# Minibinder variants against a CarD family transcriptional regulator

Target, a CarD family transcriptional regulator: MFKVGDKVVYPMQGIGIVQRIEEKLFCGTKRKYCIIQMLKNSLEIMIPIDRIAKSRLRMINDINTLEDILNHIQDTSDPEELNLPSKERYEINLNKIKSGLLEDSLDVFYNLTLINKMKALNSTEKQILNTAQNFLIDEIRVIKDISENEATKILKSSIS

Starting binder: QNSSKSGMGGYRALIIPPDDPKVKDAAKELGPGPFVLLILDKNDRVLKMYAVDSIKAADKIAKKVVKELMKEENQ

The predicted pose of the binder on its target:
Amino acid sequence: MFKVGDKVVYPMQGIGIVQRIEEKLFCGTKRKYCIIQMLKNSLEIMIPIDRIAKSRLRMINDINTLEDILNHIQDTSDPEELNLPSKERYEINLNKIKSGLLEDSLDVFYNLTLINKMKALNSTEKQILNTAQNFLIDEIRVIKDISENEATKILKSSIS
Amino acid sequence: QNSSKSGMGGYRALIIPPDDPKVKDAAKELGPGPFVLLILDKNDRVLKMYAVDSIKAADKIAKKVVKELMKEENQ
């Protein structure tokens, strides 16, 4: 169960903080909602408390889990993905980003960065690479309580 | 309480994700898109509702709509 003040990840959307529990009448039904303030915009996400267990909402990773994921990306990444046609690679990478898992976003970032060194990515793949990079930088900076610049340096060093 | 945040002027912008079947059914009449954006006044009354494709799109709409509402309020 999430508590007020918890830092959470909503897949595809980024990091928020559980702000409050509110009871609201919406669509003819009175329910308790978990209200989550997103860090990078003015929006709040409201999720019914009884639906939280079915959501893909997760706590941010702890620092030990982050370090483990960063240190093992080269061992866990599937090199066959480098040779896939771009349409098939896009679908696989999109599904990984949609999972919201840190390790999946890192895998996308790592593989597309390697491909980009060999040949230019198309515009769709550049968007996915940028999306993965932004999700990673945001979670790293929040976990370690550091700047975006420092988090970017950590991310790029982990794949070099 | 109706604390404003990031220049929202007492309005709130709430996103209802597509995970809730009851909201999804109600949202079908708003148009295509899995998310519902709500714009609330300082009394938590729903002023505007939108179907949107993403939270990024919702943020863009919310900023525009709140800016317009604040302009009308000051005229």

All structures were computed, and every effect on binding was a prediction from the modelled interface rather than a measurement.

## 1. I55V

Introducing I55V was predicted to lower binding relative to the starting binder, which remained the reference. In the binder's second helix, Ile55 had touched target Gln13 and Ile45, with a backbone hydrogen bond to Gln13. The variant gave no reliable complex, so it could only be inferred that valine reached these residues less well.

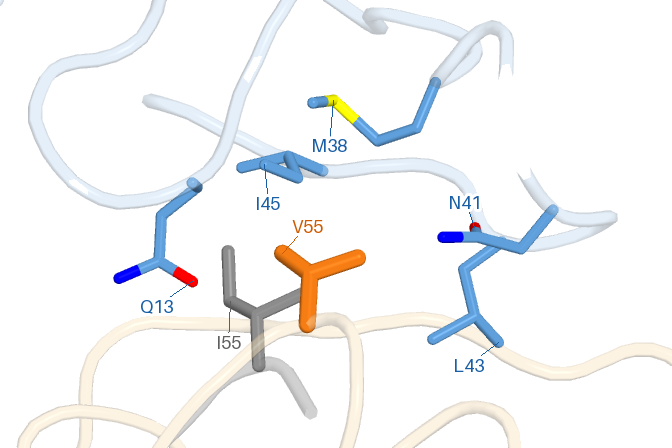
I55V near target Gln13, Leu43 and Ile45, with the old side chain gray, the new one orange and target residues blue. In every panel, a dashed line is a polar contact in that particular model; a bond that most other predictions lack is treated as absent in the text.

## 2. F35S

Predicted affinity after F35S stood below that of the reference. Phe35, on the binder's second strand, had only grazed target Gln13, and the variant could not be placed with confidence. So slight a contact hardly explained the loss; the ring may also have supported the binder's fold.

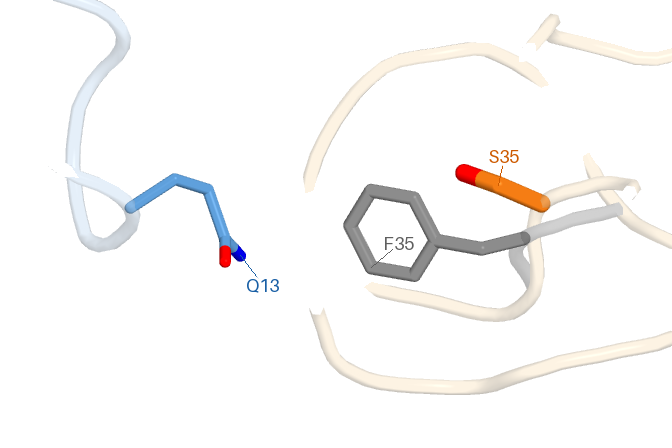
F35S beside target Gln13.

## 3. R12F

R12F made for a far worse predicted binder than the reference. Arg12, on the binder's first strand, had formed salt bridges with target Glu22 and Glu44, despite the target's positive Arg20 and Lys24 nearby. No dependable pose emerged with phenylalanine, probably because an uncharged ring could not replace that pairing.

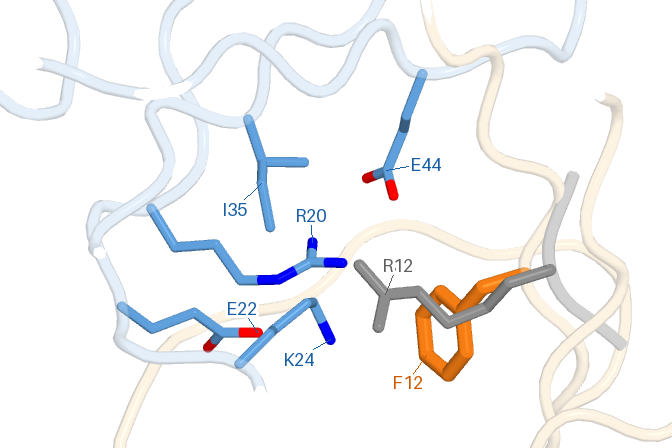
R12F among target Arg20, Glu22, Lys24 and Glu44.

## 4. D59Y

The D59Y variant and the reference were predicted to bind about equally, and the mutation was not kept. From the binder's second helix, tyrosine lay against target Asn41 and Leu43 just as aspartate had. Contacts gained elsewhere, including a hydrogen bond from binder Asp19 to target Tyr10, brought no clear benefit.

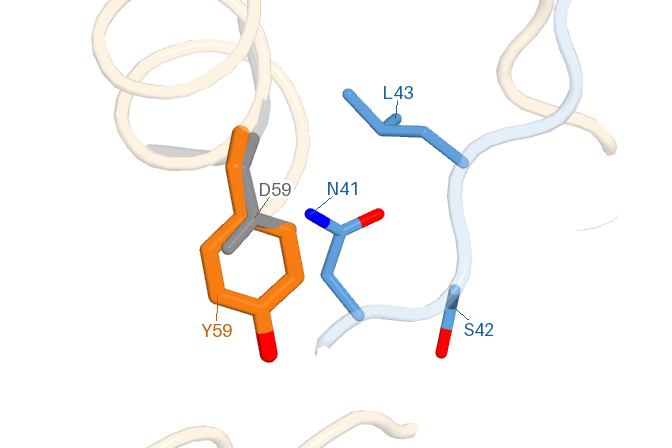
D59Y beside target Asn41, Ser42 and Leu43.

## 5. D44P

The D44P variant was modelled as associating less readily than the reference. In a binder loop, Asp44 had made a salt bridge with target Lys24 while lying near the target's like-charged Glu22. Proline removed the charge and may have strained the loop, but the variant's position on the target was uncertain.

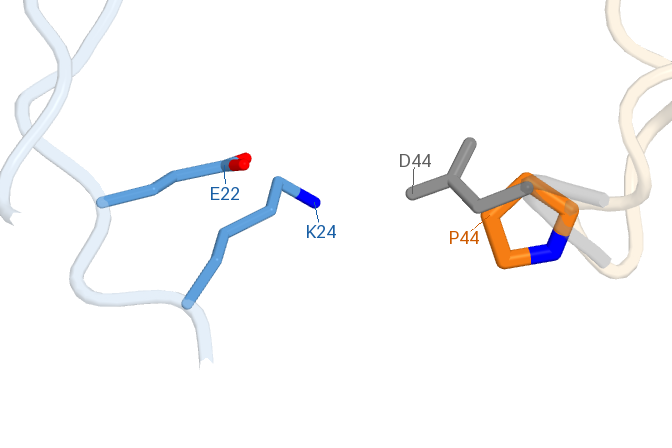
D44P near target Glu22 and Lys24.

## 6. K5R

With K5R, binding was expected to stay about level with the reference, which was retained. Neither lysine nor arginine at this binder loop position held a steady contact with the target. Binder Lys22 gained a hydrogen bond to target Thr29, without evident advantage.

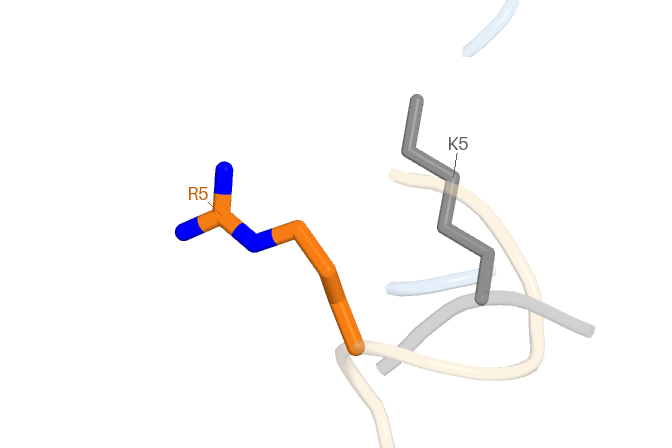
K5R with the old binder laid onto the new pose and no target residue close enough to draw.

## 7. A13V

Introducing A13V lowered predicted binding relative to the reference. Ala13, on the binder's first strand, had been hydrogen-bonded backbone to backbone with target Glu44. Valine branches right beside the backbone and may have crowded this pairing, though there was no trustworthy structure to show it.

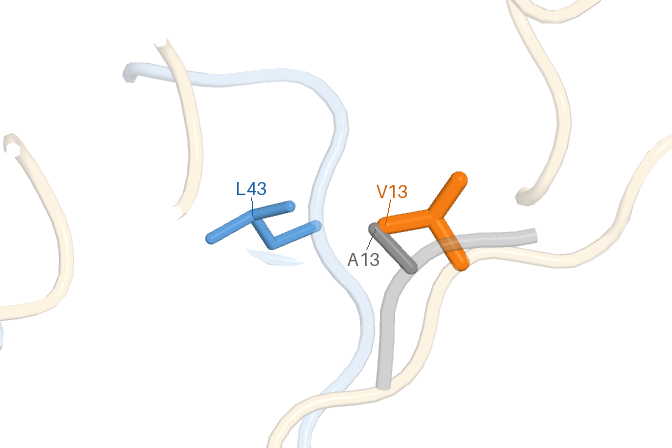
A13V beside target Leu43.

## 8. D44Y

Computed affinity after D44Y stood far below that of the reference. Tyrosine could not keep the salt bridge from binder Asp44 to target Lys24, and no convincing complex formed. As proline had also fared badly, the lost charge or aspartate's fit to the loop was a plausible common cause.

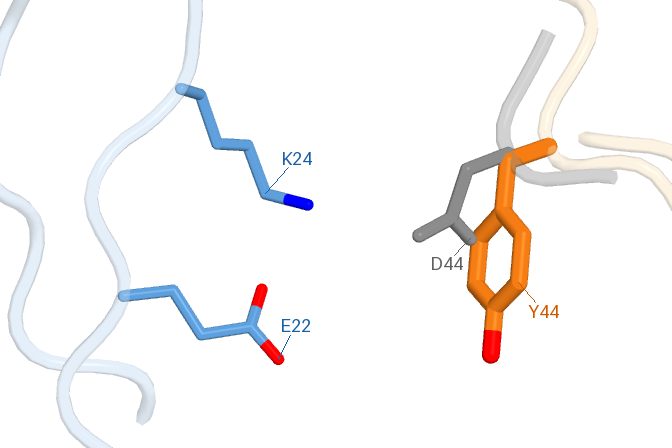
D44Y near target Glu22 and Lys24.

## 9. D20E

D20E made for an essentially unchanged binder in the prediction and was not carried forward. Glutamate kept this binder loop's salt bridge with target Arg31 and added packing against it, while binder Ile55 lost its hydrogen bond to target Gln13 and its contact with target Ile45. Either acid seemed to suit the arginine.

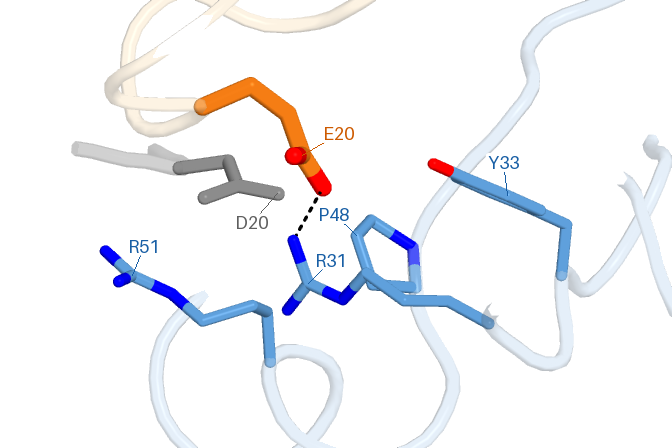
D20E among target Arg31, Tyr33, Pro48 and Arg51.

## 10. K22L

The K22L variant was predicted to bind more tightly than the reference and replaced it. In a binder loop, Lys22 had only brushed target Thr29, whereas leucine rested against target Lys24 and Tyr33. Binder Asp20 gained a hydrogen bond to that tyrosine, binder Leu14 shifted from target Glu44 to Met46, and binder Ile16 and Val23 left target Phe26. A nonpolar side chain probably suited the tyrosine ring and the lysine's hydrocarbon stem, though the wider rearrangement may also have counted.

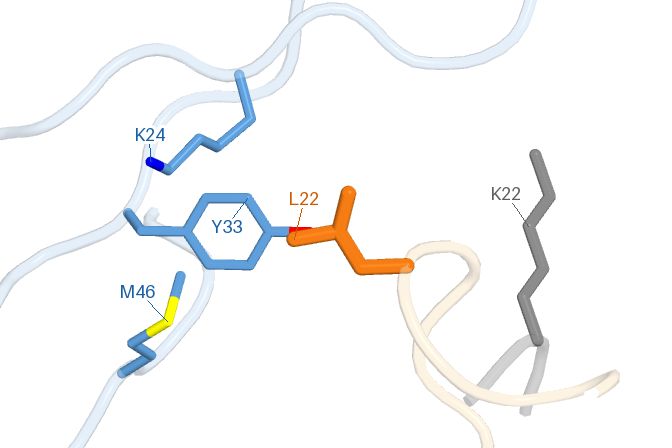
K22L near target Lys24, Tyr33 and Met46, with the old binder laid onto the new pose.

## 11. I15W

The I15W variant was modelled as associating far less readily than the reference, now carrying K22L. Binder Ile15 had nestled against target Leu43 and Ile45 while its backbone paired with target Glu44 and Met46. Tryptophan yielded no reliable pose and was probably too bulky for this closely paired strand.

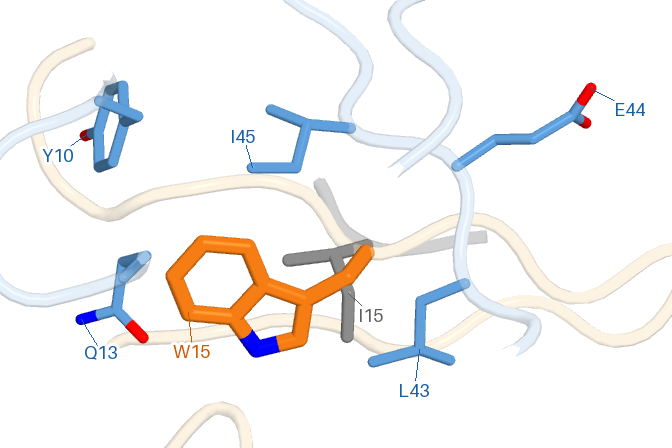
I15W among target Tyr10, Gln13, Leu43 and Ile45.

## 12. P17F

With P17F, binding was expected to increase, and this variant became the reference. Pro17, in the loop after the binder's first strand, had by now scarcely reached target Met46 and Arg51. Phenylalanine lay against target Ile47, Pro48 and Arg51, plausibly covering surface that proline left open. Binder Leu14 and Phe35 also gained contacts with target Glu44 and Gln13, respectively.

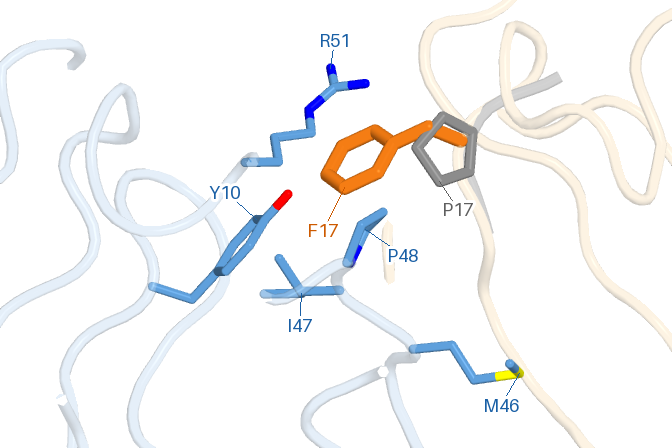
P17F beside target Ile47, Pro48 and Arg51.

## 13. I15V

Introducing I15V into the K22L+P17F reference lowered predicted binding. Valine preserved the backbone hydrogen bonds to target Glu44 and Met46 and still touched target Ile45, but no longer reached target Leu43. Being one carbon smaller, it probably underfilled this hydrophobic patch.

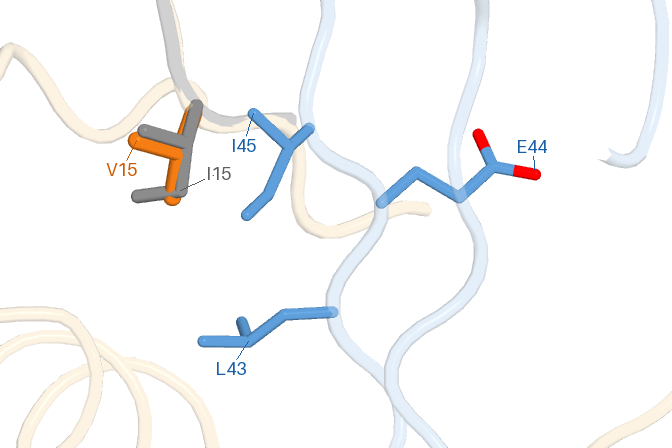
I15V beside target Leu43, Glu44 and Ile45.

## 14. I15F

Predicted affinity after I15F stood far below that of the reference. Phenylalanine also kept the backbone pairing and the contact with target Ile45 while losing target Leu43. Binder Phe17, Pro21 and Leu22 came away from target Ile47, Phe26 and Lys24, respectively, although binder Asp44 regained its salt bridge. The ring seemed to fit only at the neighboring loop's expense.

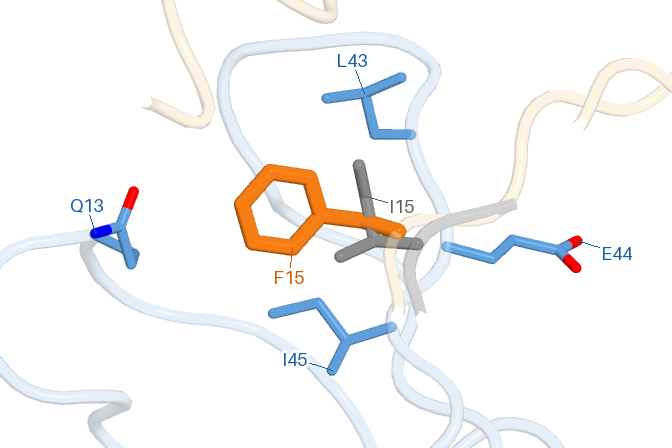
I15F among target Gln13, Leu43, Glu44 and Ile45.

## 15. D20M

D20M made for a far worse predicted binder than the reference. Binder Asp20 had combined a salt bridge to target Arg31 with a hydrogen bond to target Tyr33, and the methionine variant found no well-defined placement. Since glutamate had been tolerated earlier, the carboxylate was probably what mattered.

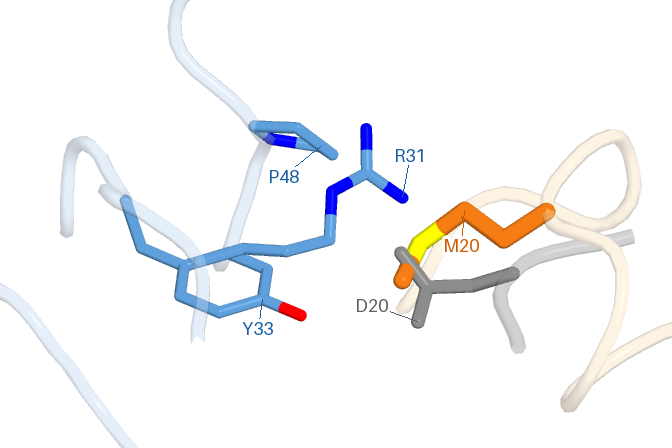
D20M near target Arg31, Tyr33 and Pro48.

## 16. L14I

The L14I variant and the reference were computed to bind about the same, so leucine stayed. On the binder's first strand, Leu14 had touched target Glu44 and Met46. Isoleucine kept only the methionine contact, and binder Leu22 lost target Lys24, suggesting that both lost contacts were dispensable.

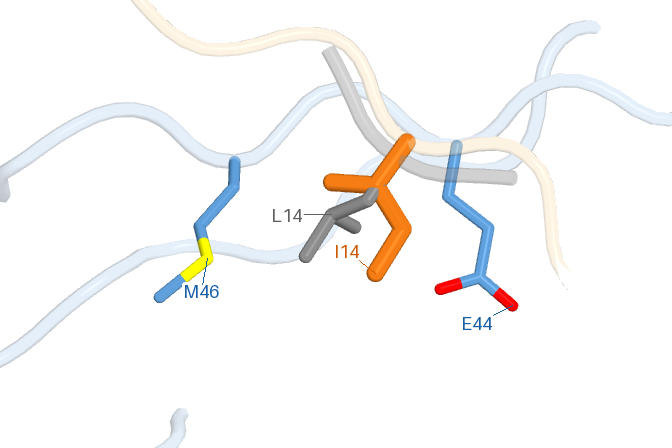
L14I beside target Glu44 and Met46.

## 17. D19K

The D19K variant was modelled as associating far less readily than the reference. Binder loop residue Asp19 had formed a salt bridge with target Arg51; lysine made no lasting contact, probably because the two positive charges repelled. Binder Phe17 also lost target Ile47, and target Gln13 lost its packing with binder Phe35 and its hydrogen bond with binder Ile55.

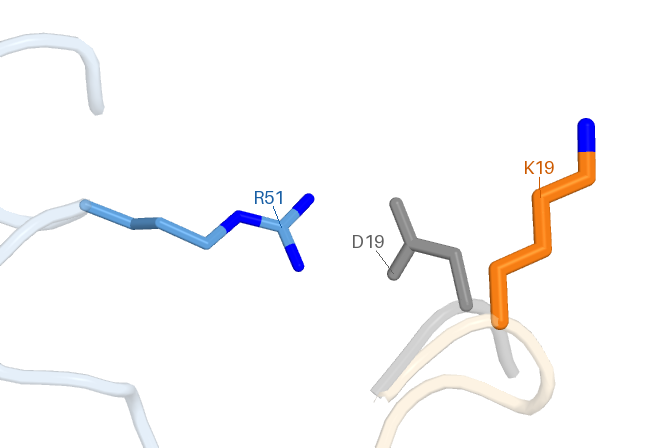
D19K beside target Arg51.

## 18. A13L

With A13L, binding was expected to increase, and the mutation joined the reference. Leucine kept alanine's backbone pairing with target Glu44 and added packing against target Ser42 and Leu43. Binder Gly7 gained a backbone hydrogen bond to that serine, while binder Leu22 left target Lys24 and Tyr33. Leucine branches farther from the backbone than valine, which may explain their opposite outcomes, although valine was tried on an earlier reference.

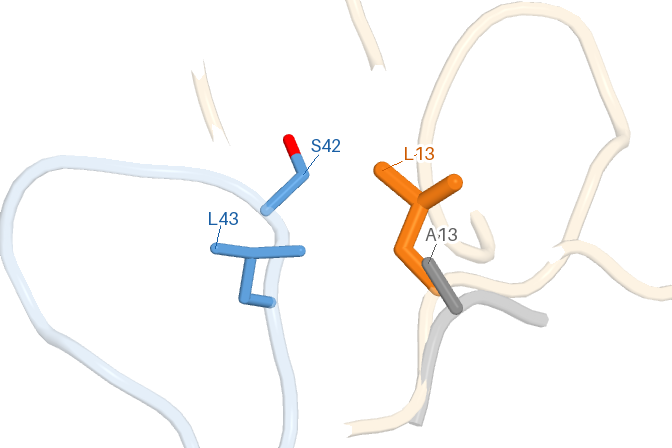
A13L beside target Ser42 and Leu43.

## 19. F17E

Introducing F17E left predicted binding roughly intact, and the reference kept phenylalanine. Glutamate exchanged the ring's packing against target Ile47, Pro48 and Arg51 for a salt bridge with that arginine, and binder Leu22 returned to target Tyr33. Charge pairing apparently helped offset the lost nonpolar contact.

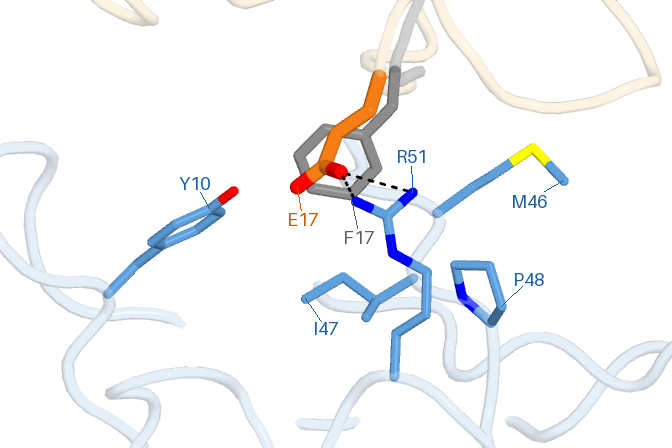
F17E beside target Ile47, Pro48 and Arg51.

## The best design and what the predictions favored

The best design, K22L+P17F+A13L, was predicted to bind far better than the start, with a confidently modelled interface.

Final sequence: QNSSKSGMGGYRLLIIFPDDPLVKDAAKELGPGPFVLLILDKNDRVLKMYAVDSIKAADKIAKKVVKELMKEENQ

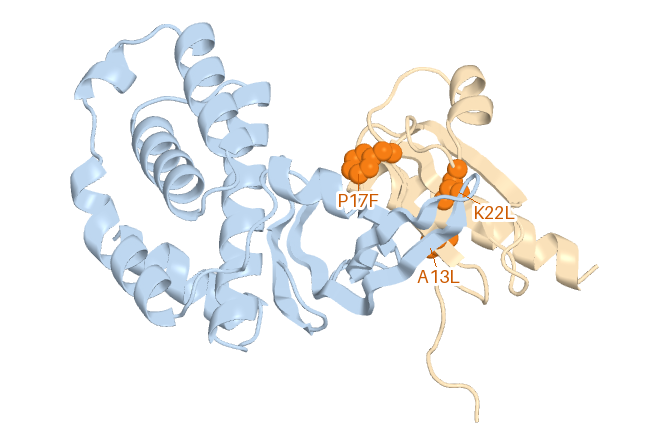
The whole final complex, with the target pale blue, the binder pale orange and the side chains of K22L+P17F+A13L as orange spheres.

The predictions favored a binder strand paired backbone to backbone with target Glu44 and Met46 and carrying well-sized aliphatic side chains. Binder position 13 preferred leucine, 14 accepted leucine or isoleucine, and 15 did best with isoleucine against target Ile45. In the following loop, leucine was favored over lysine at 22, where it ended up against target Phe26, and 17 could meet target Arg51 with either phenylalanine or glutamate.

Around this core, the predictions favored complementary charges: binder Arg12 for target Glu44, binder Asp19 for target Arg51, and an acid at binder position 20 for target Arg31. They also favored keeping binder Phe35 and Ile55 near target Gln13, as well as binder Asp44, although its salt bridge was absent from the final complex.

The binder changes most worth avoiding, by predicted loss, were aromatic rings at 12, 15 or 44, charge reversal at 19 and removal of the acid at 20. Valine at 13, 15 or 55, serine at 35 and proline at 44 were also disfavored.